# Mutating a nanobody against an archaeal thioredoxin-like protein

The target was a thioredoxin-like fold domain-containing protein from Candidatus Marsarchaeota G2 archaeon BE_D.

Target sequence: MVASNGAKLYYFGIPSGYEFRSLLDDIVDVSKNTTRLPEEVRAQIRGIGDPVHIKVFVTPTCPYCPRAVRTAHQFALENPNIRADMIEALEFPELAQQYNVMAVPKVVINESTEFEGALPENVFAESVVSALS

Starting nanobody: QVQLQESGGGLVQPGGSLRLSCAASGSISSIHDMGWYRQVPGKERELVATIFIDGDIRFADSARGRFTISRGNAKNTVYLQMNNLKPEDTAVYYCWSLIPGETLRMTWGQGTQVTVSS

The two are predicted to dock like this:
């Protein structure tokens, strides 16, 4: 999904199960051209001038995964330098193996920074900034 | 603290059938999705079949139509029924499960050998 402002939100695999809600929430945010991020997080993310690519590995029945996907997709909506992908790990097992996905959600930023779990938005944003060092 | 133990592998002729079993033990109160991988030495693992906690089932294209997956009444056991076996199905078959915590973490057993010889 590419929003009218050029934001890059992607889904690799069917956003089913818990991720269907992620898709619906993404559609609402794109339609309104706004996110639900706290203002301090929005400001931090909008200030990033470098390319960022966020991969969020999920499974359909993972109840923790939508929080990570939604945070990443909201970052991409706030800043066109950010691309955020939801990747369904069981539909793309070779890709999941490439990134050593042993738990979901797993987030990989710019091939270098990674973490597991659904971190709060401010901590996630700090990880994005860390990946640019 | 969840251990998975596969069984049911062995030697079978082409066209034959095998039923693999996987039993979970340890801290098993909340085992989530379960499934099967297979691996031929020197090649990457192939996801074969998944049974999700909600009952949905998915198969790799190579297994569709020939394999079925089911879950025991207690949801801590998974079975893979393999029919019309071909030499290409020869591999070590690993049971896997997702274990809830702050993530869903994958664990797998030690594998069981399936050999389909002509």

The site consisted mostly of target loops, around Thr59 to Pro63, Ala89 to Glu91 and Val101 to Val104, bordered by helical Tyr64 and the strand residues Glu88 and Glu116. The nanobody's CDR1 and CDR2 loops met target Thr61, while CDR3 ran alongside target Met102 to Val104.

All structures and changes in binding described here were computed, and none was checked by experiment. Numbering is sequential along each chain and follows no antibody scheme. Residues are the nanobody's unless assigned to the target, and the starting design was the first running best.

## Aspartate 54 to serine, proline 100 to isoleucine, leucine 104 to tryptophan

This candidate was predicted to bind far worse than the running best, and no reliable pose emerged. Asp54 and Pro100 had only grazed the target, but Leu104 in CDR3 had nestled against target Cys62, Tyr64 and Val104. Tryptophan may have been too bulky there.

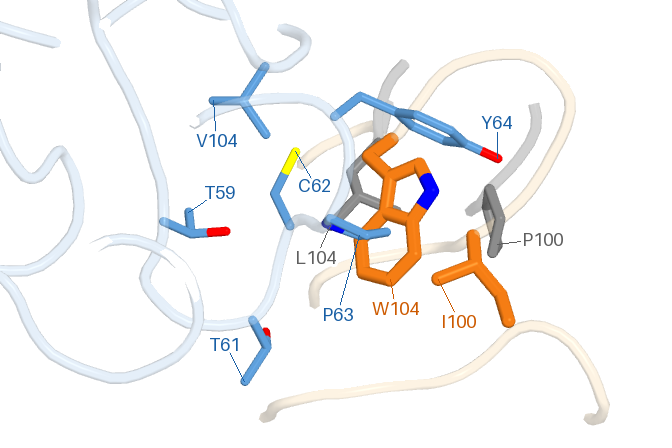
Leucine 104 to tryptophan and proline 100 to isoleucine near target Cys62, Tyr64 and Val104, with old side chains gray, new ones orange and target residues blue. Only one of the repeated predictions is pictured each time, with dashes for its possible hydrogen bonds; only those that persist from model to model count as bonds in the text.

## Phenylalanine 52 to glycine, leucine 104 to methionine, arginine 105 to lysine

Together these mutations were predicted to impair binding greatly. Glycine gave up the packing of Phe52 against target Pro60, Thr61 and Leu90, and the shorter lysine lost Arg105's salt bridge to target Glu116. Met104 kept its backbone hydrogen bond to target Val104, but the pose shifted.

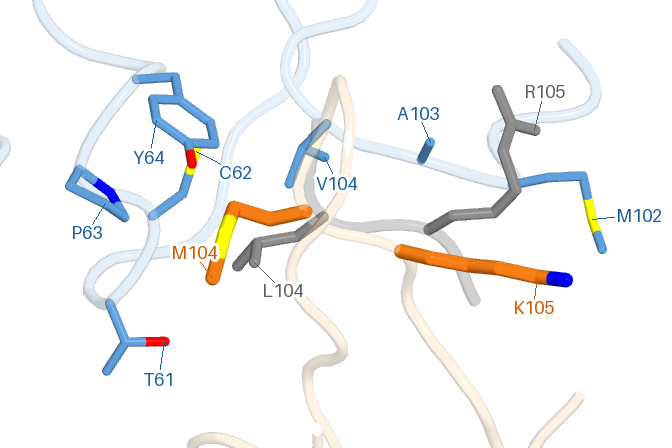
Leucine 104 to methionine and arginine 105 to lysine beside target Cys62, Tyr64 and Ala103.

## Aspartate 33 to asparagine, phenylalanine 52 to tyrosine, arginine 58 to tyrosine

The candidate was predicted to bind much worse and could not be placed confidently. Asp33 had hydrogen-bonded to target Thr61, and Arg58 had paired with target Glu88 and Glu91. Removing both charges, while adding a hydroxyl to the packed ring at 52, plausibly unsettled CDR1 and CDR2 together.

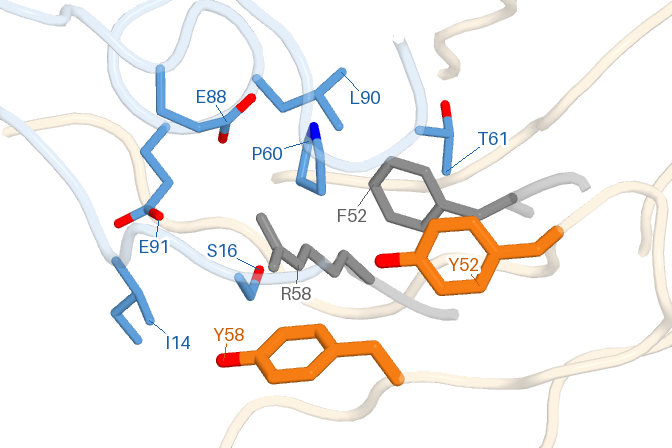
Phenylalanine 52 and arginine 58, each mutated to tyrosine, near target Pro60, Glu88 and Leu90.

## Arginine 58 to glycine, leucine 98 to tyrosine, glycine 101 to tyrosine

These mutations were predicted to impair binding severely, leaving the pose uncertain. Glycine could not replace Arg58's salt bridges. The tyrosines may also have crowded CDR3, where Leu98 had brushed target Thr59 and the Gly101 backbone had bonded to target Tyr64.

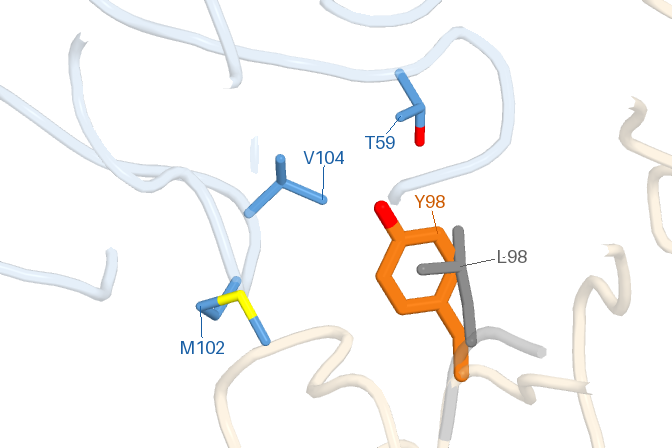
Leucine 98 to tyrosine near target Thr59, Met102 and Val104.

## Proline 100 to arginine, glutamate 102 to glycine, threonine 103 to valine

This candidate was predicted to bind better and became the running best, carrying all three mutations forward. Glu102 had only skimmed target Tyr64, whereas Gly102 hydrogen-bonded to it through the backbone, perhaps helped by glycine's flexibility. Val103, a nonpolar match for threonine's shape, still rested on target Ala103 and Glu116, though no longer on target Val104. Arg100 remained peripheral, and His32 gained a further hydrogen bond to target Thr61. No single mutation could be credited.

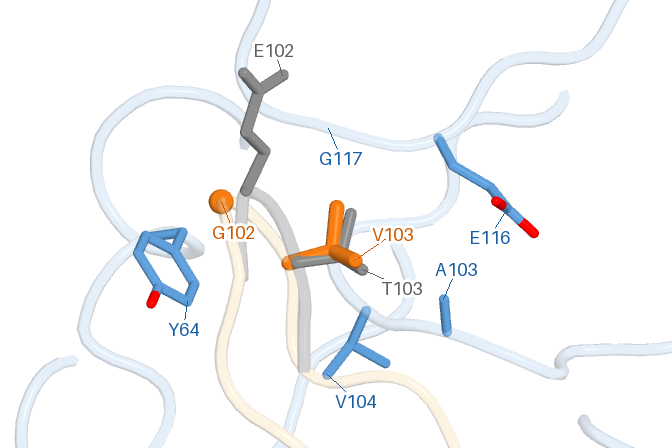
Threonine 103 to valine and glutamate 102 to glycine beside target Tyr64, Ala103 and Glu116.

## Threonine 50 to glutamate, glycine 101 to aspartate, leucine 104 to isoleucine

Binding was predicted to be far worse than for the new running best. Asp101 lost the backbone bond to target Tyr64, and Ile104 packed against target Pro63 in place of that ring. Glu50, like threonine, hardly reached target Leu90. Loosening around target Tyr64 may have contributed.

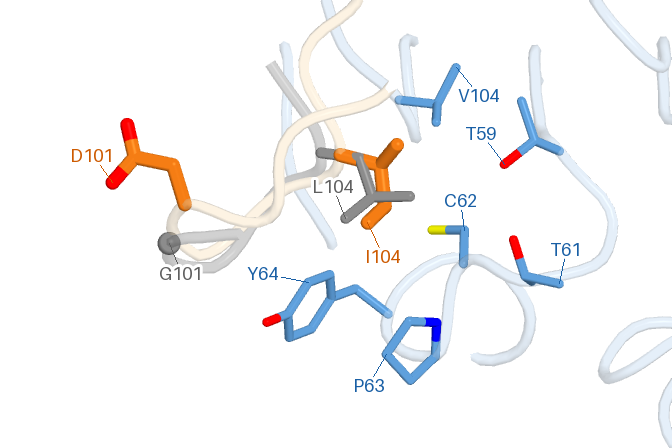
Leucine 104 to isoleucine and glycine 101 to aspartate near target Cys62, Pro63 and Tyr64.

## Aspartate 33 to threonine, phenylalanine 52 to leucine, valine 103 to alanine

The combination was predicted to impair binding sharply and gave no dependable pose. The smaller side chains at 52 and 103 probably covered less of the target, and threonine may not have reproduced Asp33's bond to target Thr61.

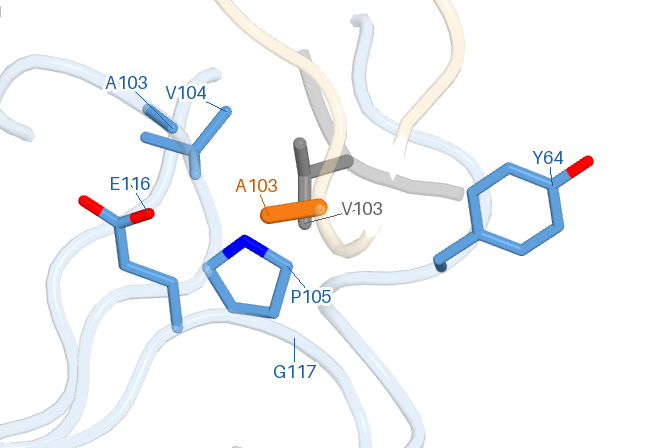
Valine 103 to alanine near target Ala103, Val104 and Glu116.

## Arginine 100 to phenylalanine, valine 103 to isoleucine, leucine 104 to aspartate

This candidate was predicted to bind far worse, with its placement unresolved. Arg100 had made little contact, and isoleucine only modestly enlarged Val103. The likelier liability was Asp104, which put a charge where leucine had filled a largely nonpolar patch.

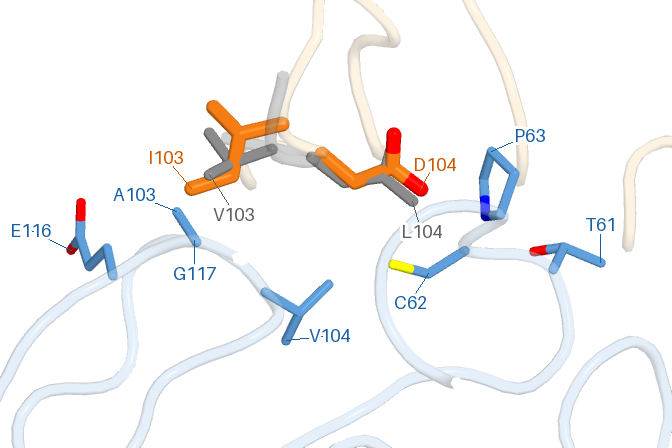
Leucine 104 to aspartate and valine 103 to isoleucine near target Cys62, Ala103 and Val104.

## Isoleucine 53 to leucine, valine 103 to isoleucine, leucine 104 to arginine

Much worse binding was predicted, without a trustworthy pose. Leucine reshaped a side chain that had leaned on target Thr61, and arginine brought a positive charge to position 104. That patch may disfavor either charge, although both charged candidates also carried Ile103.

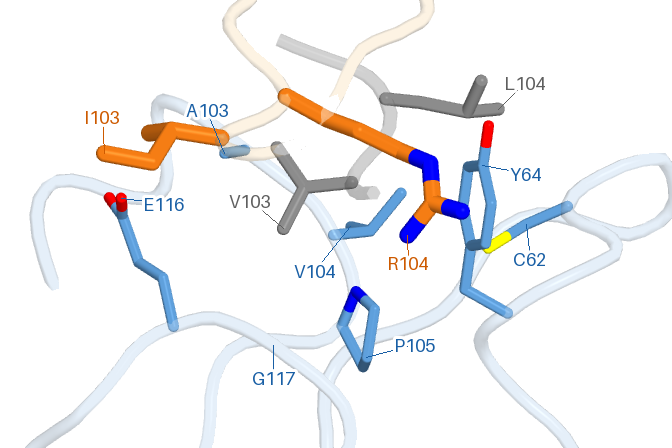
Leucine 104 to arginine and valine 103 to isoleucine, overlaid on the earlier pose near target Cys62, Tyr64 and Val104.

## Isoleucine 28 to threonine, isoleucine 99 to valine, methionine 106 to tryptophan

These mutations were predicted to improve binding, and all three passed into the running best. Met106 had held target Met102 through a backbone hydrogen bond. Trp106 kept that bond and spread its broad ring over target Thr59, Met102, Ala103 and Val104. Positions 28 and 99 had no lasting target contact before or after, so the added packing was the likeliest explanation, though it was not tested alone.

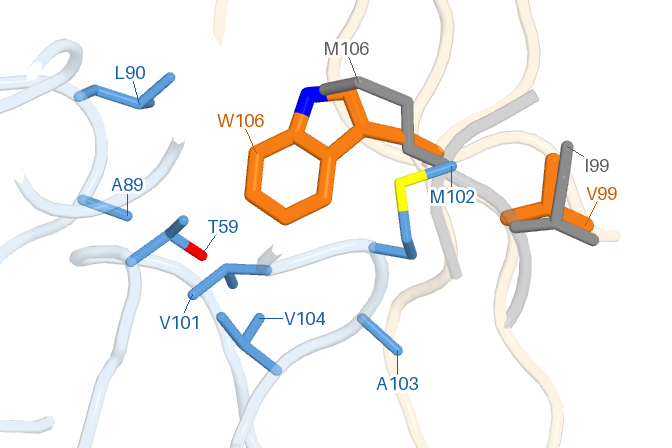
Methionine 106 to tryptophan and isoleucine 99 to valine, with target Thr59, Met102, Ala103 and Val104.

## Phenylalanine 52 to isoleucine, isoleucine 53 to glutamate, arginine 58 to lysine

Against the updated running best, this CDR2 candidate was predicted to bind far worse. Ile52 reached target Thr61 but not Pro60 or Leu90, and Glu53 lost steady contact. Lys58 kept the positive charge yet missed the salt bridge to target Glu88, suggesting that arginine's reach and shape mattered.

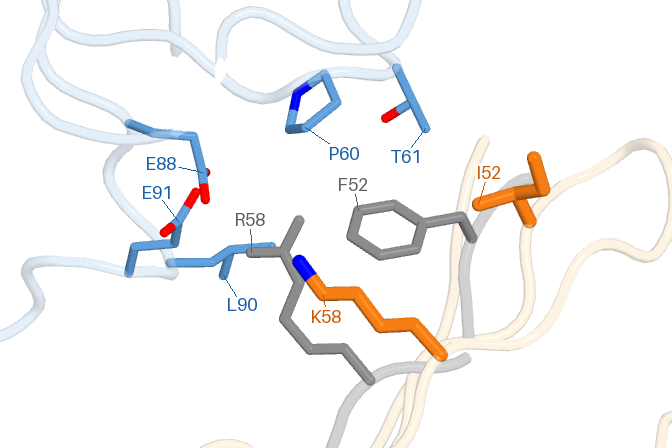
Phenylalanine 52 to isoleucine and arginine 58 to lysine near target Pro60, Thr61 and Glu88.

## Aspartate 33 to leucine, phenylalanine 52 to tyrosine, arginine 100 to glycine

The mutations were predicted to impair binding heavily, and no convincing pose was found. Leucine's side chain could not make Asp33's hydrogen bond to target Thr61. Tyr52 again accompanied a mutation at 33, so its own effect stayed unclear, as did that of the peripheral Gly100.

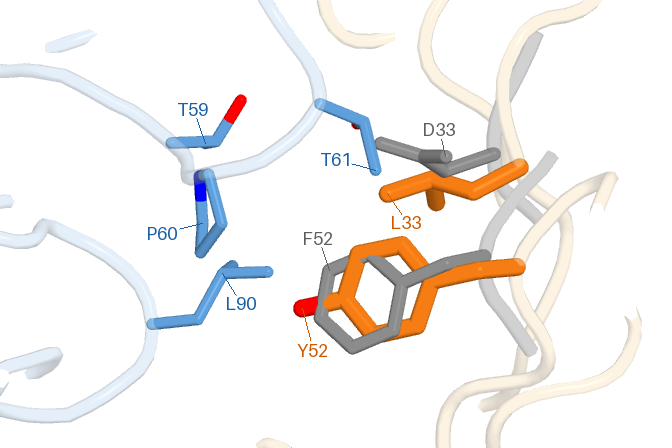
Phenylalanine 52 to tyrosine and aspartate 33 to leucine near target Pro60, Thr61 and Leu90.

## Histidine 32 to threonine, threonine 50 to leucine, arginine 58 to lysine

This candidate was predicted to bind much worse. Thr32 lost histidine's hydrogen bonds to target Thr61, and Lys58 again failed to pair with target Glu88. Leu50 gained packing on target Leu90, but Leu47 lost it, so the new contact apparently offered little compensation.

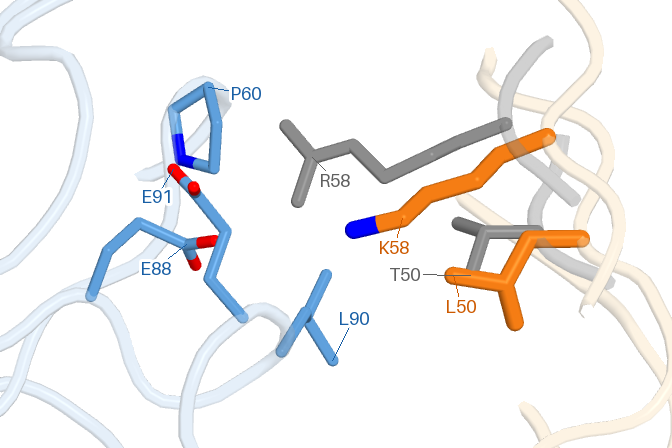
Arginine 58 to lysine and threonine 50 to leucine near target Glu88, Leu90 and Glu91.

## Isoleucine 53 to aspartate, tryptophan 96 to tyrosine, tryptophan 106 to isoleucine

Binding was predicted to be greatly impaired. Asp53 scarcely met target Thr61, and Tyr96 lost tryptophan's contact with target Leu90. Ile106 kept the backbone bond but packed only against target Met102, consistent with a need for a broad side chain there.

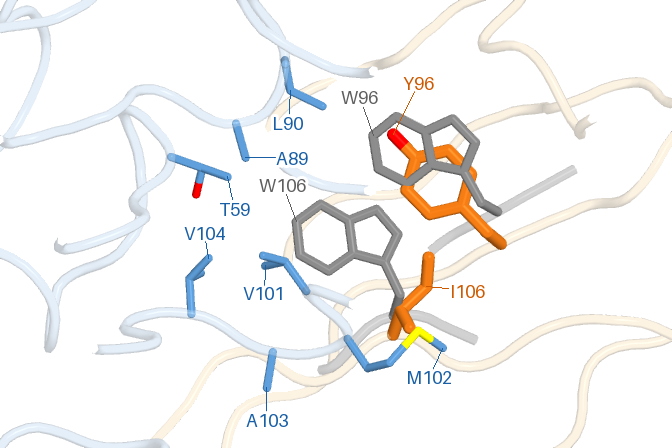
Tryptophan 106 to isoleucine and tryptophan 96 to tyrosine near target Thr59, Leu90 and Met102.

## Aspartate 33 to phenylalanine, glycine 102 to tyrosine, arginine 105 to leucine

The candidate was predicted to bind far worse and had no well-defined pose. Nonpolar side chains could replace neither Asp33's bond to target Thr61 nor Arg105's salt bridge to target Glu116. Tyr102 may also have restricted the backbone beside target Tyr64.

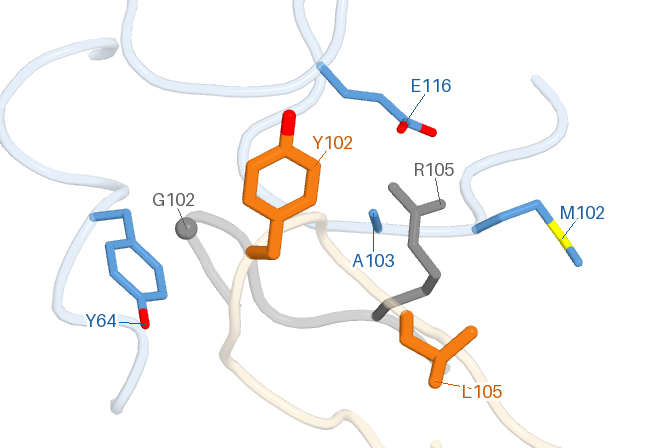
Arginine 105 to leucine and glycine 102 to tyrosine, overlaid on the earlier pose near target Tyr64, Ala103 and Glu116.

## Aspartate 33 to proline, arginine 58 to asparagine, glycine 102 to tyrosine

These mutations were predicted to impair binding markedly. Pro33 and its neighbor His32 made no hydrogen bonds to target Thr61, and the short, neutral Asn58 lost target Glu88. Tyr102 merely brushed target Tyr64, without glycine's backbone bond.

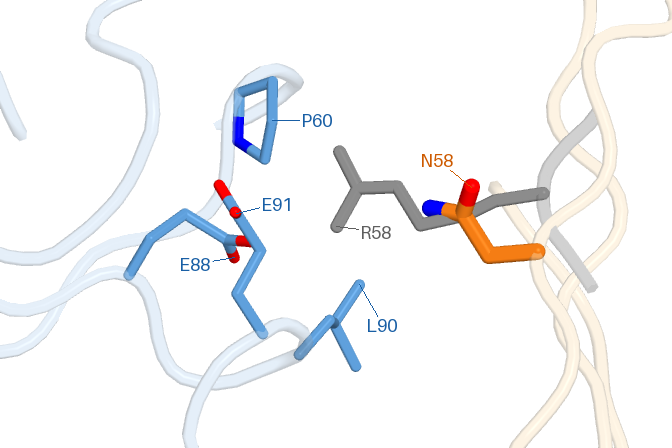
Arginine 58 to asparagine near target Glu88, Leu90 and Glu91.

## Aspartate 33 to tyrosine, arginine 58 to tyrosine, arginine 105 to tyrosine

Far worse binding was predicted, and the pose was uncertain. Neutral rings replaced the charged partners of target Thr61, Glu88 and Glu116, probably removing polar anchors across the site.

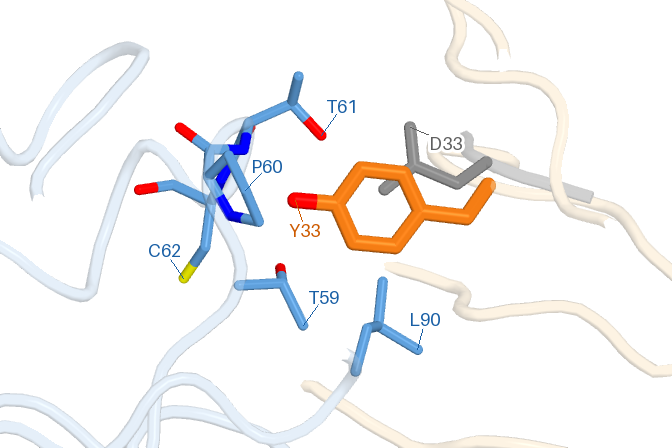
Aspartate 33 to tyrosine, overlaid on the earlier pose near target Thr59, Pro60 and Thr61.

## The final design and what the target favors

The best design overall carried Thr28, Val99, Arg100, Gly102, Val103 and Trp106. It was predicted to bind far better than the start, with a confidently modelled interface.

Final nanobody: QVQLQESGGGLVQPGGSLRLSCAASGSTSSIHDMGWYRQVPGKERELVATIFIDGDIRFADSARGRFTISRGNAKNTVYLQMNNLKPEDTAVYYCWSLVRGGVLRWTWGQGTQVTVSS

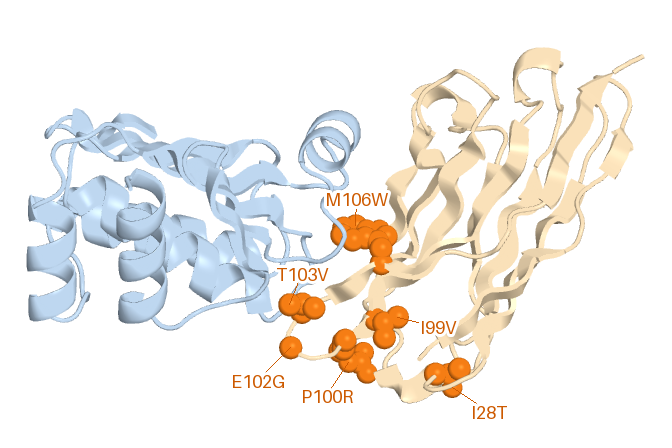
The whole final complex, with the target pale blue, the nanobody pale orange and side chains that differ from the start as orange spheres.

Because mutations always came in groups, the preferences at single positions are inferences. In CDR3, the predictions favor backbone hydrogen bonds from 104 and 106 to target Val104 and Met102, backed by leucine's fit at 104 and tryptophan's breadth at 106. They also favor glycines at 101 and 102 near target Tyr64, and a compact valine at 103.

Elsewhere, they favor His32 and Asp33 as hydrogen-bonding partners for target Thr61, with nonpolar packing from Phe52, Ile53, Leu47 and Trp96 across the target's Pro60, Thr61 and Leu90. Arginines at 58 and 105 suit target Glu88 and Glu116, where lysine did not keep the salt bridges. The predictions argue against charge or altered shape at 104, acids at 53, smaller side chains at 52, 96 and 106, and replacing the polar anchors at 32, 33, 58 and 105.